The surface our binder covers on this DsrE family protein from Actinomycetes is the edge of a beta strand, flanked by a helix and several phenylalanines.

Here is the target: MAHTAHGTPRTAVLFALFGAPHQNDMLLSALRLAQAVLDRGARVAFWTCGDSTHLTRTGVGGELPRNYADWDRAYPSTARVIGDLMADHPGLIDWYVCHFCAEARGAADQIPEVRTRQPFLFMNHVRAADQALVMGRF

And here is the starting minibinder, 82 residues long: GKWYILVIKNTEGKISFDLYIGDKRVFSSEDYNFSISPLEFTAKDFSAEIIKRLIELVENDENVSDILKERLKELYEELKAS

The binder's first strand pairs with that edge through backbone hydrogen bonds, while its first helix meets target Phe122 and Met123 and its second meets target Phe138. Every structure and outcome here is a model's prediction, plausible but untested by experiment. Each trial makes swaps in the working design, meaning the best binder so far, and is compared with it.

## Trial 1

With p.Leu39Ile and p.Arg71Ala, we get a far poorer predicted binder. Beforehand, loop residue Leu39 only grazes target Arg127, and Arg71, in the second helix, grazes target Phe138. The variant cannot be placed reliably, which such faint contacts do not explain.

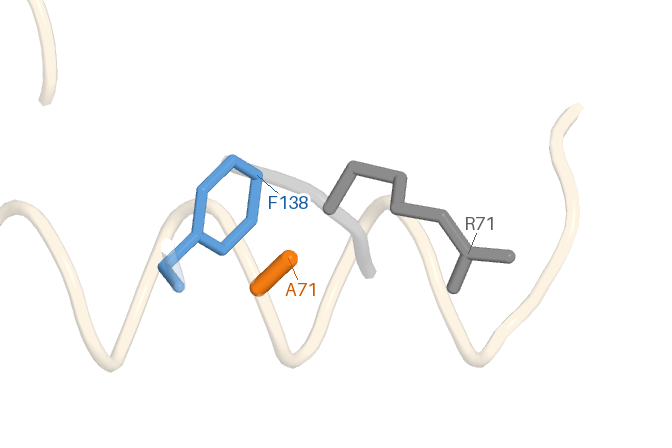
Here p.Arg71Ala is overlaid on the earlier pose, with the old side chain gray, the new one orange and target Phe138 blue. Here and below, any dashes link polar atoms that lie close in one sampled model; the text goes by what most predictions agree on, which may be fewer bonds.

## Trial 2

The second-helix swaps p.Glu78Gln and p.Leu79Arg come out far behind in the prediction. Glu78 originally rests against target Phe138, and Leu79 brushes target Phe18. No dependable pose remains; perhaps a charged arginine suits that aromatic neighborhood poorly.

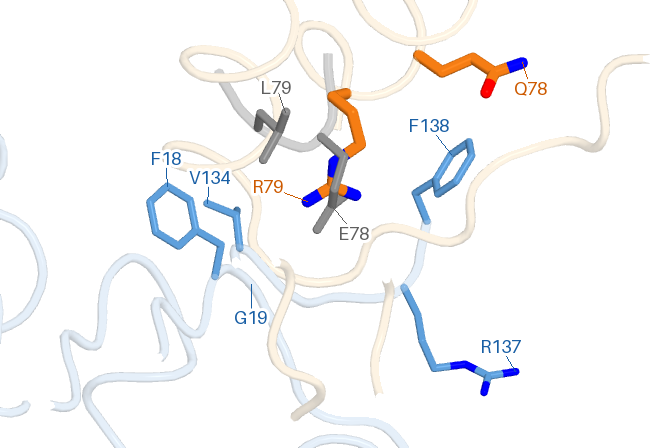
The swaps p.Glu78Gln and p.Leu79Arg are overlaid on the earlier pose near target Phe18 and Phe138.

## Trial 3

Combining p.Asn10Pro and p.Arg71Tyr gives a far better predicted binder. In the first strand, Asn10 hydrogen bonds to the backbone of target Arg127 and Asp130; proline gives up those bonds and packs against Arg127. Tyr71 settles against target Phe138, which arginine hardly reached. Both rings plausibly add nonpolar contact, though we cannot divide the credit. Binder Lys44 also gains contact with target Phe18. This becomes the working design.

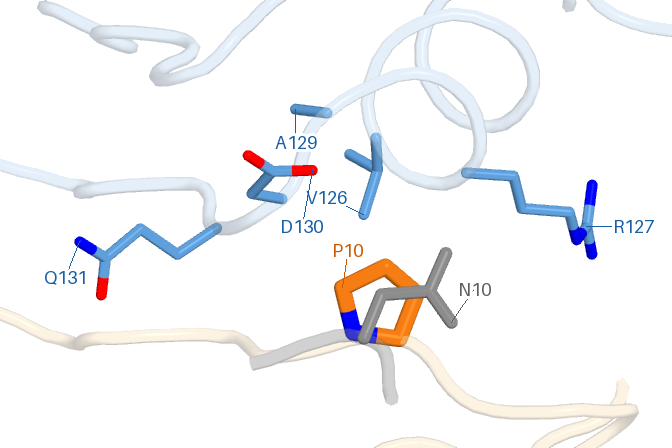
We see p.Asn10Pro beside target Arg127 and Asp130.

## Trial 4

The loop swaps p.Pro38Leu and p.Phe41Ile come out behind in the prediction. Position 38 trades target Phe120 for Met123 and Arg127, while position 41 stays marginal. Binder Gly1 and Tyr4 lose contacts with target Arg137, so the new packing may come at a cost elsewhere.

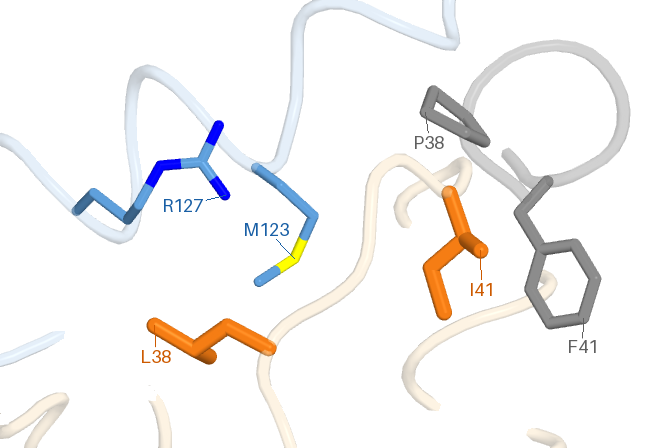
Target Met123 and Arg127 accompany p.Pro38Leu and p.Phe41Ile, with the old binder overlaid on the new pose.

## Trial 5

Together, p.Trp3Asp, p.Thr11Lys, p.Phe41Ile and p.Tyr71Trp make a better predicted binder. In the first strand, Asp3 largely gives up tryptophan's packing against target Met26 and Arg137. Position 11 still has no stable contact, and position 41 remains peripheral. Trp71 keeps the contact with target Phe138, and its larger ring may cover it better, but no swap is isolated. All four are carried forward.

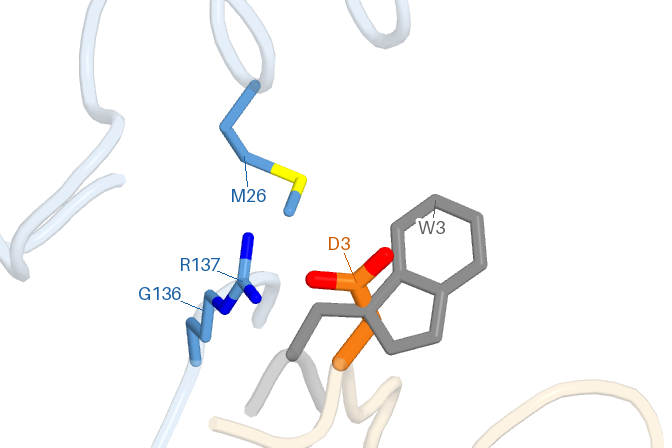
The swap p.Trp3Asp appears with target Met26, Gly136 and Arg137.

## Trial 6

Next, p.Tyr4Phe, p.Leu6Ile, p.Phe46Arg and p.Ser47Glu fall far behind in the prediction. In the working design, Tyr4 lies along target residues 134 to 138, and Leu6 against Val134. From the first helix, Phe46 meets target Phe122 and Met123, and Ser47 meets target Phe18. The variant has no trustworthy pose, possibly because charges would now face these hydrophobic patches.

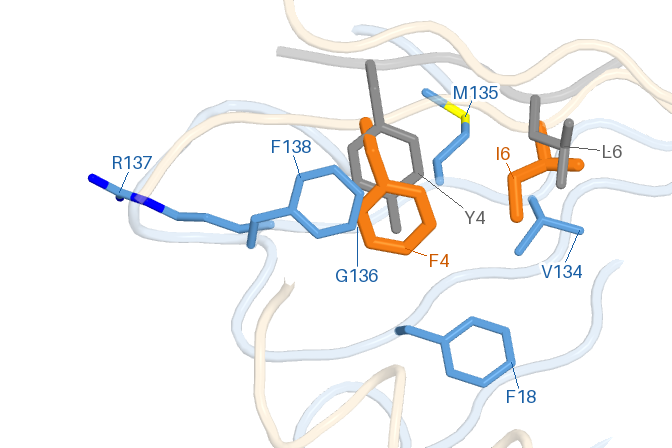
Here are p.Tyr4Phe and p.Leu6Ile along target Val134 through Phe138.

## Trial 7

The set p.Pro10Arg, p.Pro38Leu, p.Leu39Asp and p.Thr42Asn yields a much poorer predicted binder. Arg10 restores the backbone bond to target Asp130. In the loop, Leu38 reaches target Met123, and Asp39 forms a salt bridge with target Arg127. But position 42 lets go of target Phe100, and binder Ala43 loses target Phe18 and Phe122. The new polar bonds apparently do not repay the lost packing.

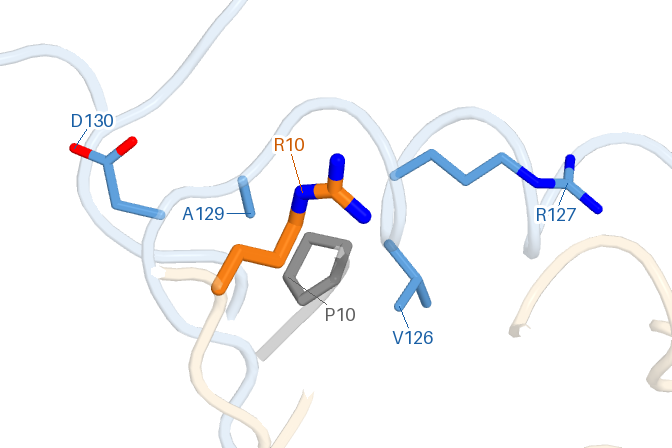
Target Arg127 and Asp130 are drawn around p.Pro10Arg.

## Trial 8

With p.Pro10Ala and p.Ser47Arg, the design lands far behind in the prediction. Ala10 still touches target Arg127, and Arg47 adds target Val134 to Phe18, yet binder Lys44 and Leu79 both lose that phenylalanine. Arginine may crowd its neighbors, or proline's rigidity may be missed.

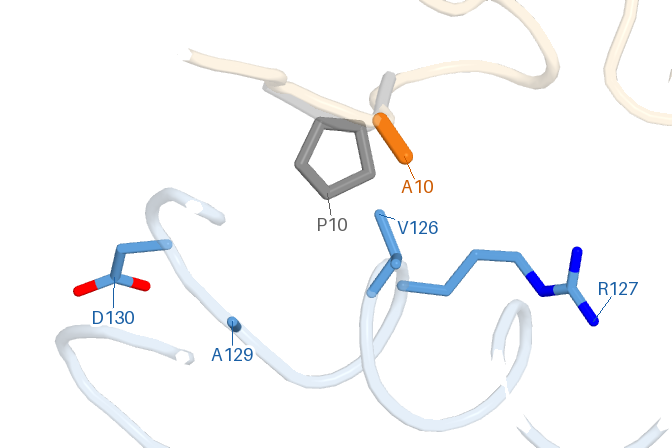
This view shows p.Pro10Ala near target Val126 and Arg127.

## Trial 9

Pairing p.Phe34Leu with p.Ala43Ser produces a far poorer predicted binder. Loop position 34 has no lasting target contact either way. In the first helix, Ala43 touches target Phe18 and Phe122, whereas serine keeps only Phe122. A hydroxyl may be unwelcome between these rings, though the loop swap could also disturb the binder's fold.

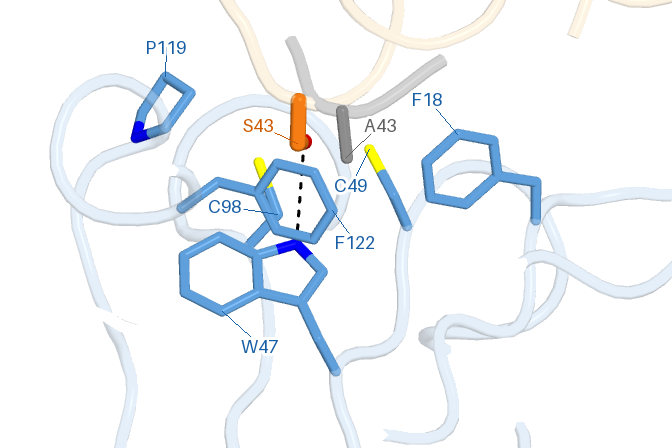
We see p.Ala43Ser among target Phe18, Trp47 and Phe122.

## Trial 10

The swaps p.Leu39Ile and p.Lys44Glu come out far behind in the prediction. Ile39 only skims target Met123. Lys44, in the first helix, lies against target Phe18, probably through its hydrocarbon stem; glutamate meets target Phe100 instead. Binder Ala43 and Leu79 lose Phe18 too, suggesting that this whole patch loosens.

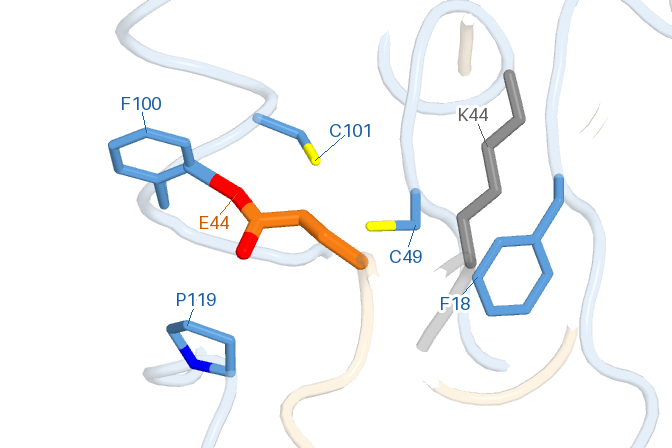
The swap p.Lys44Glu is shown with target Phe18 and Phe100.

## Trial 11

In the first strand, p.Tyr4Leu and p.Leu6Trp give a much poorer predicted binder. The original residues combine packing with backbone bonds to target Gly136 and Val134, and the variant finds no reliable placement. Removing one broad ring and adding bulk nearby may spoil the fit between the strands.

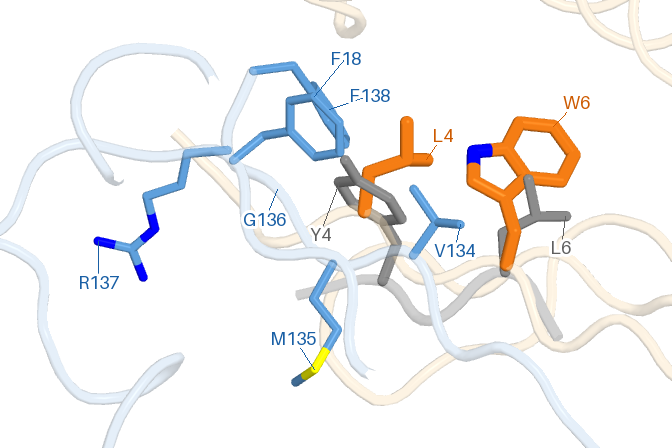
Target Val134 through Phe138 are drawn beside p.Tyr4Leu and p.Leu6Trp.

## Trial 12

Now p.Ile21Ala, p.Leu39Gly, p.Lys44Gln and p.Glu78Ala come out behind in the prediction. Gln44 retains target Phe18, Ala78 retains target Phe138, and Gly39 makes only glancing contacts. Shortening Ile21, in the second strand, removes its contact with Phe138, a plausible source of the setback.

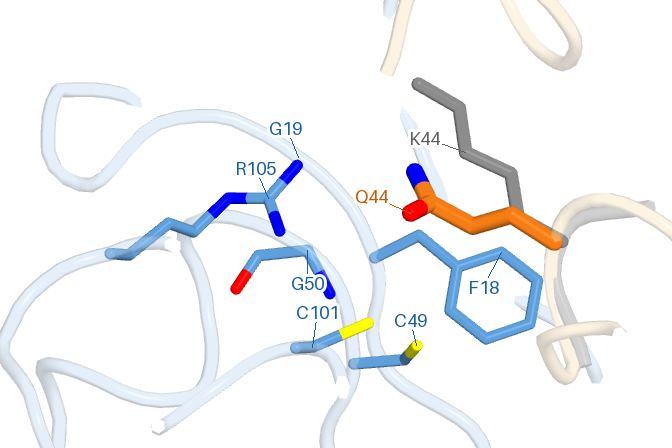
Here p.Lys44Gln appears near target Phe18, Cys101 and Arg105.

## Trial 13

A far poorer predicted binder results from p.Leu6Ile, p.Lys9His, p.Pro10Val and p.Lys44Met. Ile6 and Val10 preserve their predecessors' contacts, and position 9 stays marginal. Met44, however, moves from target Phe18 to Phe100, and binder Val7 loses target Gln131. Glutamate made the same move, so leaving Phe18 may matter more than acquiring a negative charge.

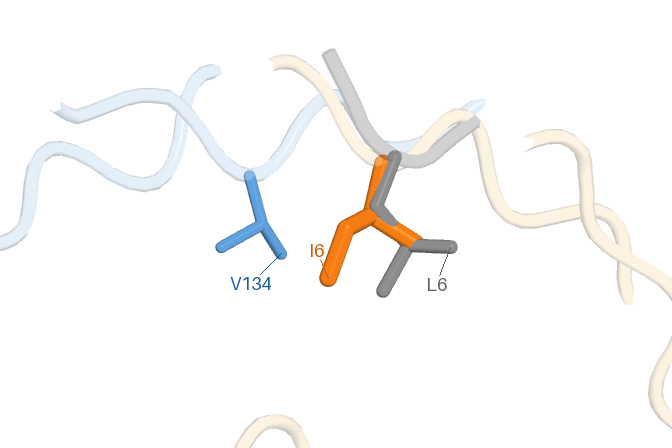
We see p.Leu6Ile next to target Val134.

## Trial 14

The combination of p.Gly1Glu, p.Ile41Thr, p.Ser47Trp and p.Trp71Thr falls far behind in the prediction. Glu1 replaces a backbone hydrogen bond to target Arg137 with a salt bridge, and Thr41 stays peripheral. The binder's new Trp47 reaches target Val134 while Leu79 loses target Phe18, as happened with arginine. Thr71 scarcely reaches target Phe138. Crowding and lost aromatic cover could both contribute.

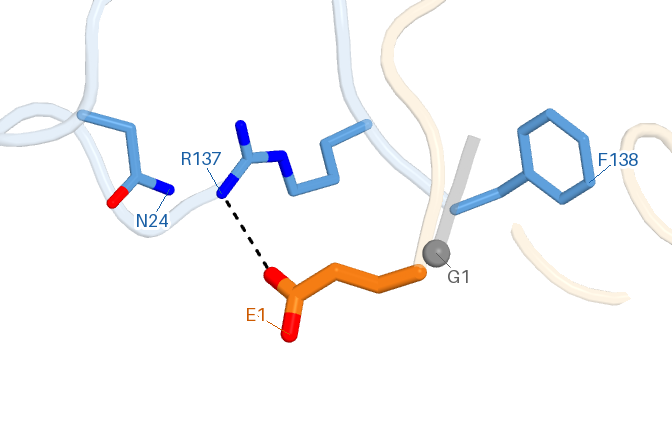
Target Asn24, Arg137 and Phe138 are shown with p.Gly1Glu.

## Trial 15

With p.Lys2Phe, p.Val7Tyr, p.Ile21Gly and p.Ala43Tyr, we have a much poorer predicted binder. Beforehand, Lys2 and Ile21 touch target Phe138, Val7 meets target Gln131 and Leu133, and Ala43 fits against target Phe18 and Phe122. Afterwards the pose is uncertain. Tyrosine may be too large for alanine's place, and glycine may weaken the second strand.

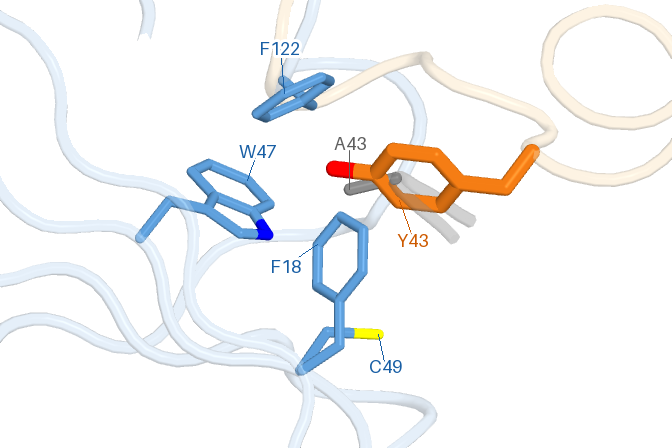
The swap p.Ala43Tyr is overlaid on the earlier pose among target Phe18, Trp47 and Phe122.

## Trial 16

Together, p.Lys2Tyr, p.Tyr4Ile, p.Leu39Glu and p.Glu40Ala come out far behind in the prediction. The two loop residues have no stable target contact to lose, whereas Lys2 and Tyr4 bond to the backbone of target Phe138 and Gly136. No credible pose emerges, and disturbed strand pairing seems the likelier cause.

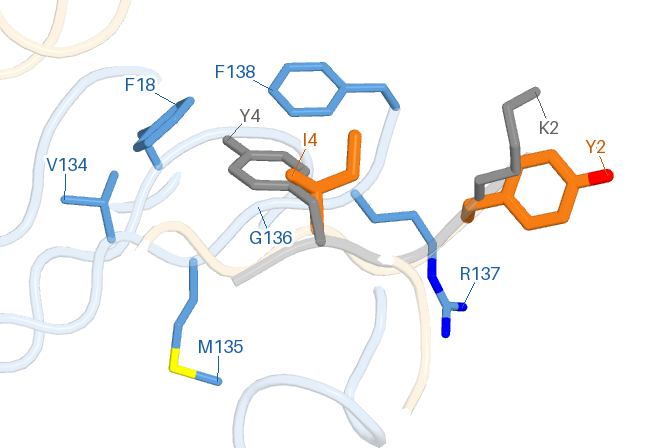
Here are p.Tyr4Ile and p.Lys2Tyr with target Val134 through Phe138.

## Trial 17

The swaps p.Ile21Tyr, p.Phe46Leu, p.Glu78Arg and p.Leu79Ile make a far poorer predicted binder. Ile21 and Glu78 originally meet target Phe138, Phe46 meets target Phe122 and Met123, and Leu79 meets target Phe18. Reshaping all these patches at once may be why the variant cannot be positioned with confidence.

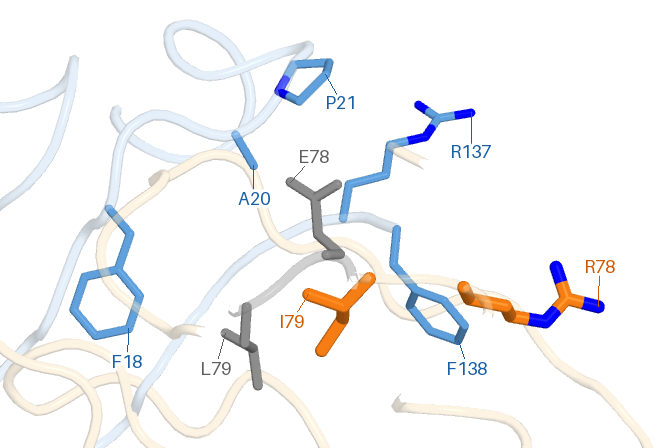
Overlaid on the earlier pose, p.Glu78Arg and p.Leu79Ile appear near target Phe18 and Phe138.

## Trial 18

The pair p.Lys2Glu and p.Phe34Pro comes out far behind in the prediction. Lys2 normally lies against target Phe138, while Phe34 has no steady partner on the target. The variant lacks a reliable pose. Glutamate may pack less well than lysine, or proline may distort the loop.

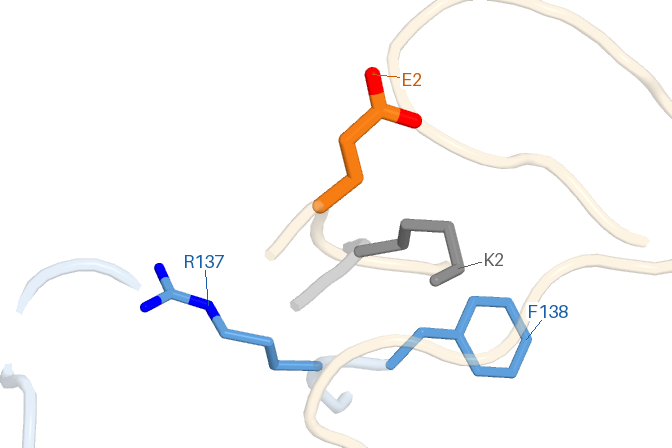
We see p.Lys2Glu beside target Arg137 and Phe138.

## What this target wants

The best design overall is the one from trial 5, carrying p.Trp3Asp, p.Asn10Pro, p.Thr11Lys, p.Phe41Ile and p.Arg71Trp. It is a far better predicted binder than the start, with a confidently modelled interface.

Its sequence is: GKDYILVIKPKEGKISFDLYIGDKRVFSSEDYNFSISPLEITAKDFSAEIIKRLIELVENDENVSDILKEWLKELYEELKAS

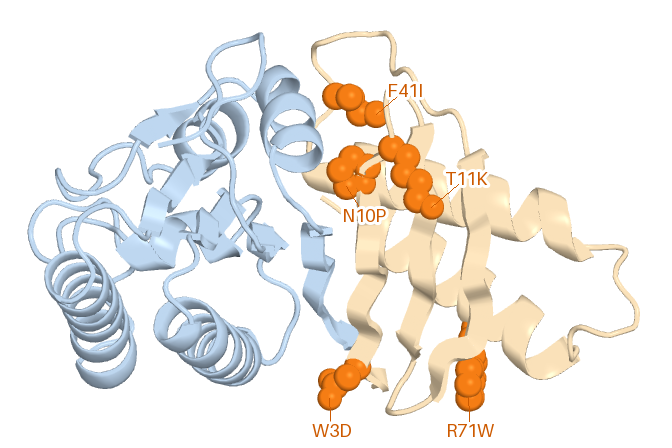
The whole final complex shows the target in pale blue and the binder in pale orange, with side chains that differ from the start as orange spheres.

Because the swaps always come in groups, our lessons about single positions are inferences. The predictions favor a binder strand whose positions 2, 4, 6 and 8 pair with the backbone of target Phe138, Gly136, Val134 and Ala132, with Tyr4, Ile5, Leu6 and Val7 supplying packing and Pro10 resting against target Arg127.

They also favor covering the target's phenylalanines. Target Phe138 suits an aromatic residue at binder position 71, supported by Ile21, Leu75 and the stems of Lys2, Glu74 and Glu78. Target Phe18 suits small residues at binder positions 43 and 47, alongside Lys44 and Leu79. Target Phe122 and Met123 suit the binder's hydrophobic Phe46, and target Phe100 is met by binder Thr42.

Finally, the predictions disfavor reshaping positions 2, 4 and 6, adding bulk or polarity at 43, enlarging 47, and trading nonpolar packing for extra salt bridges or hydrogen bonds.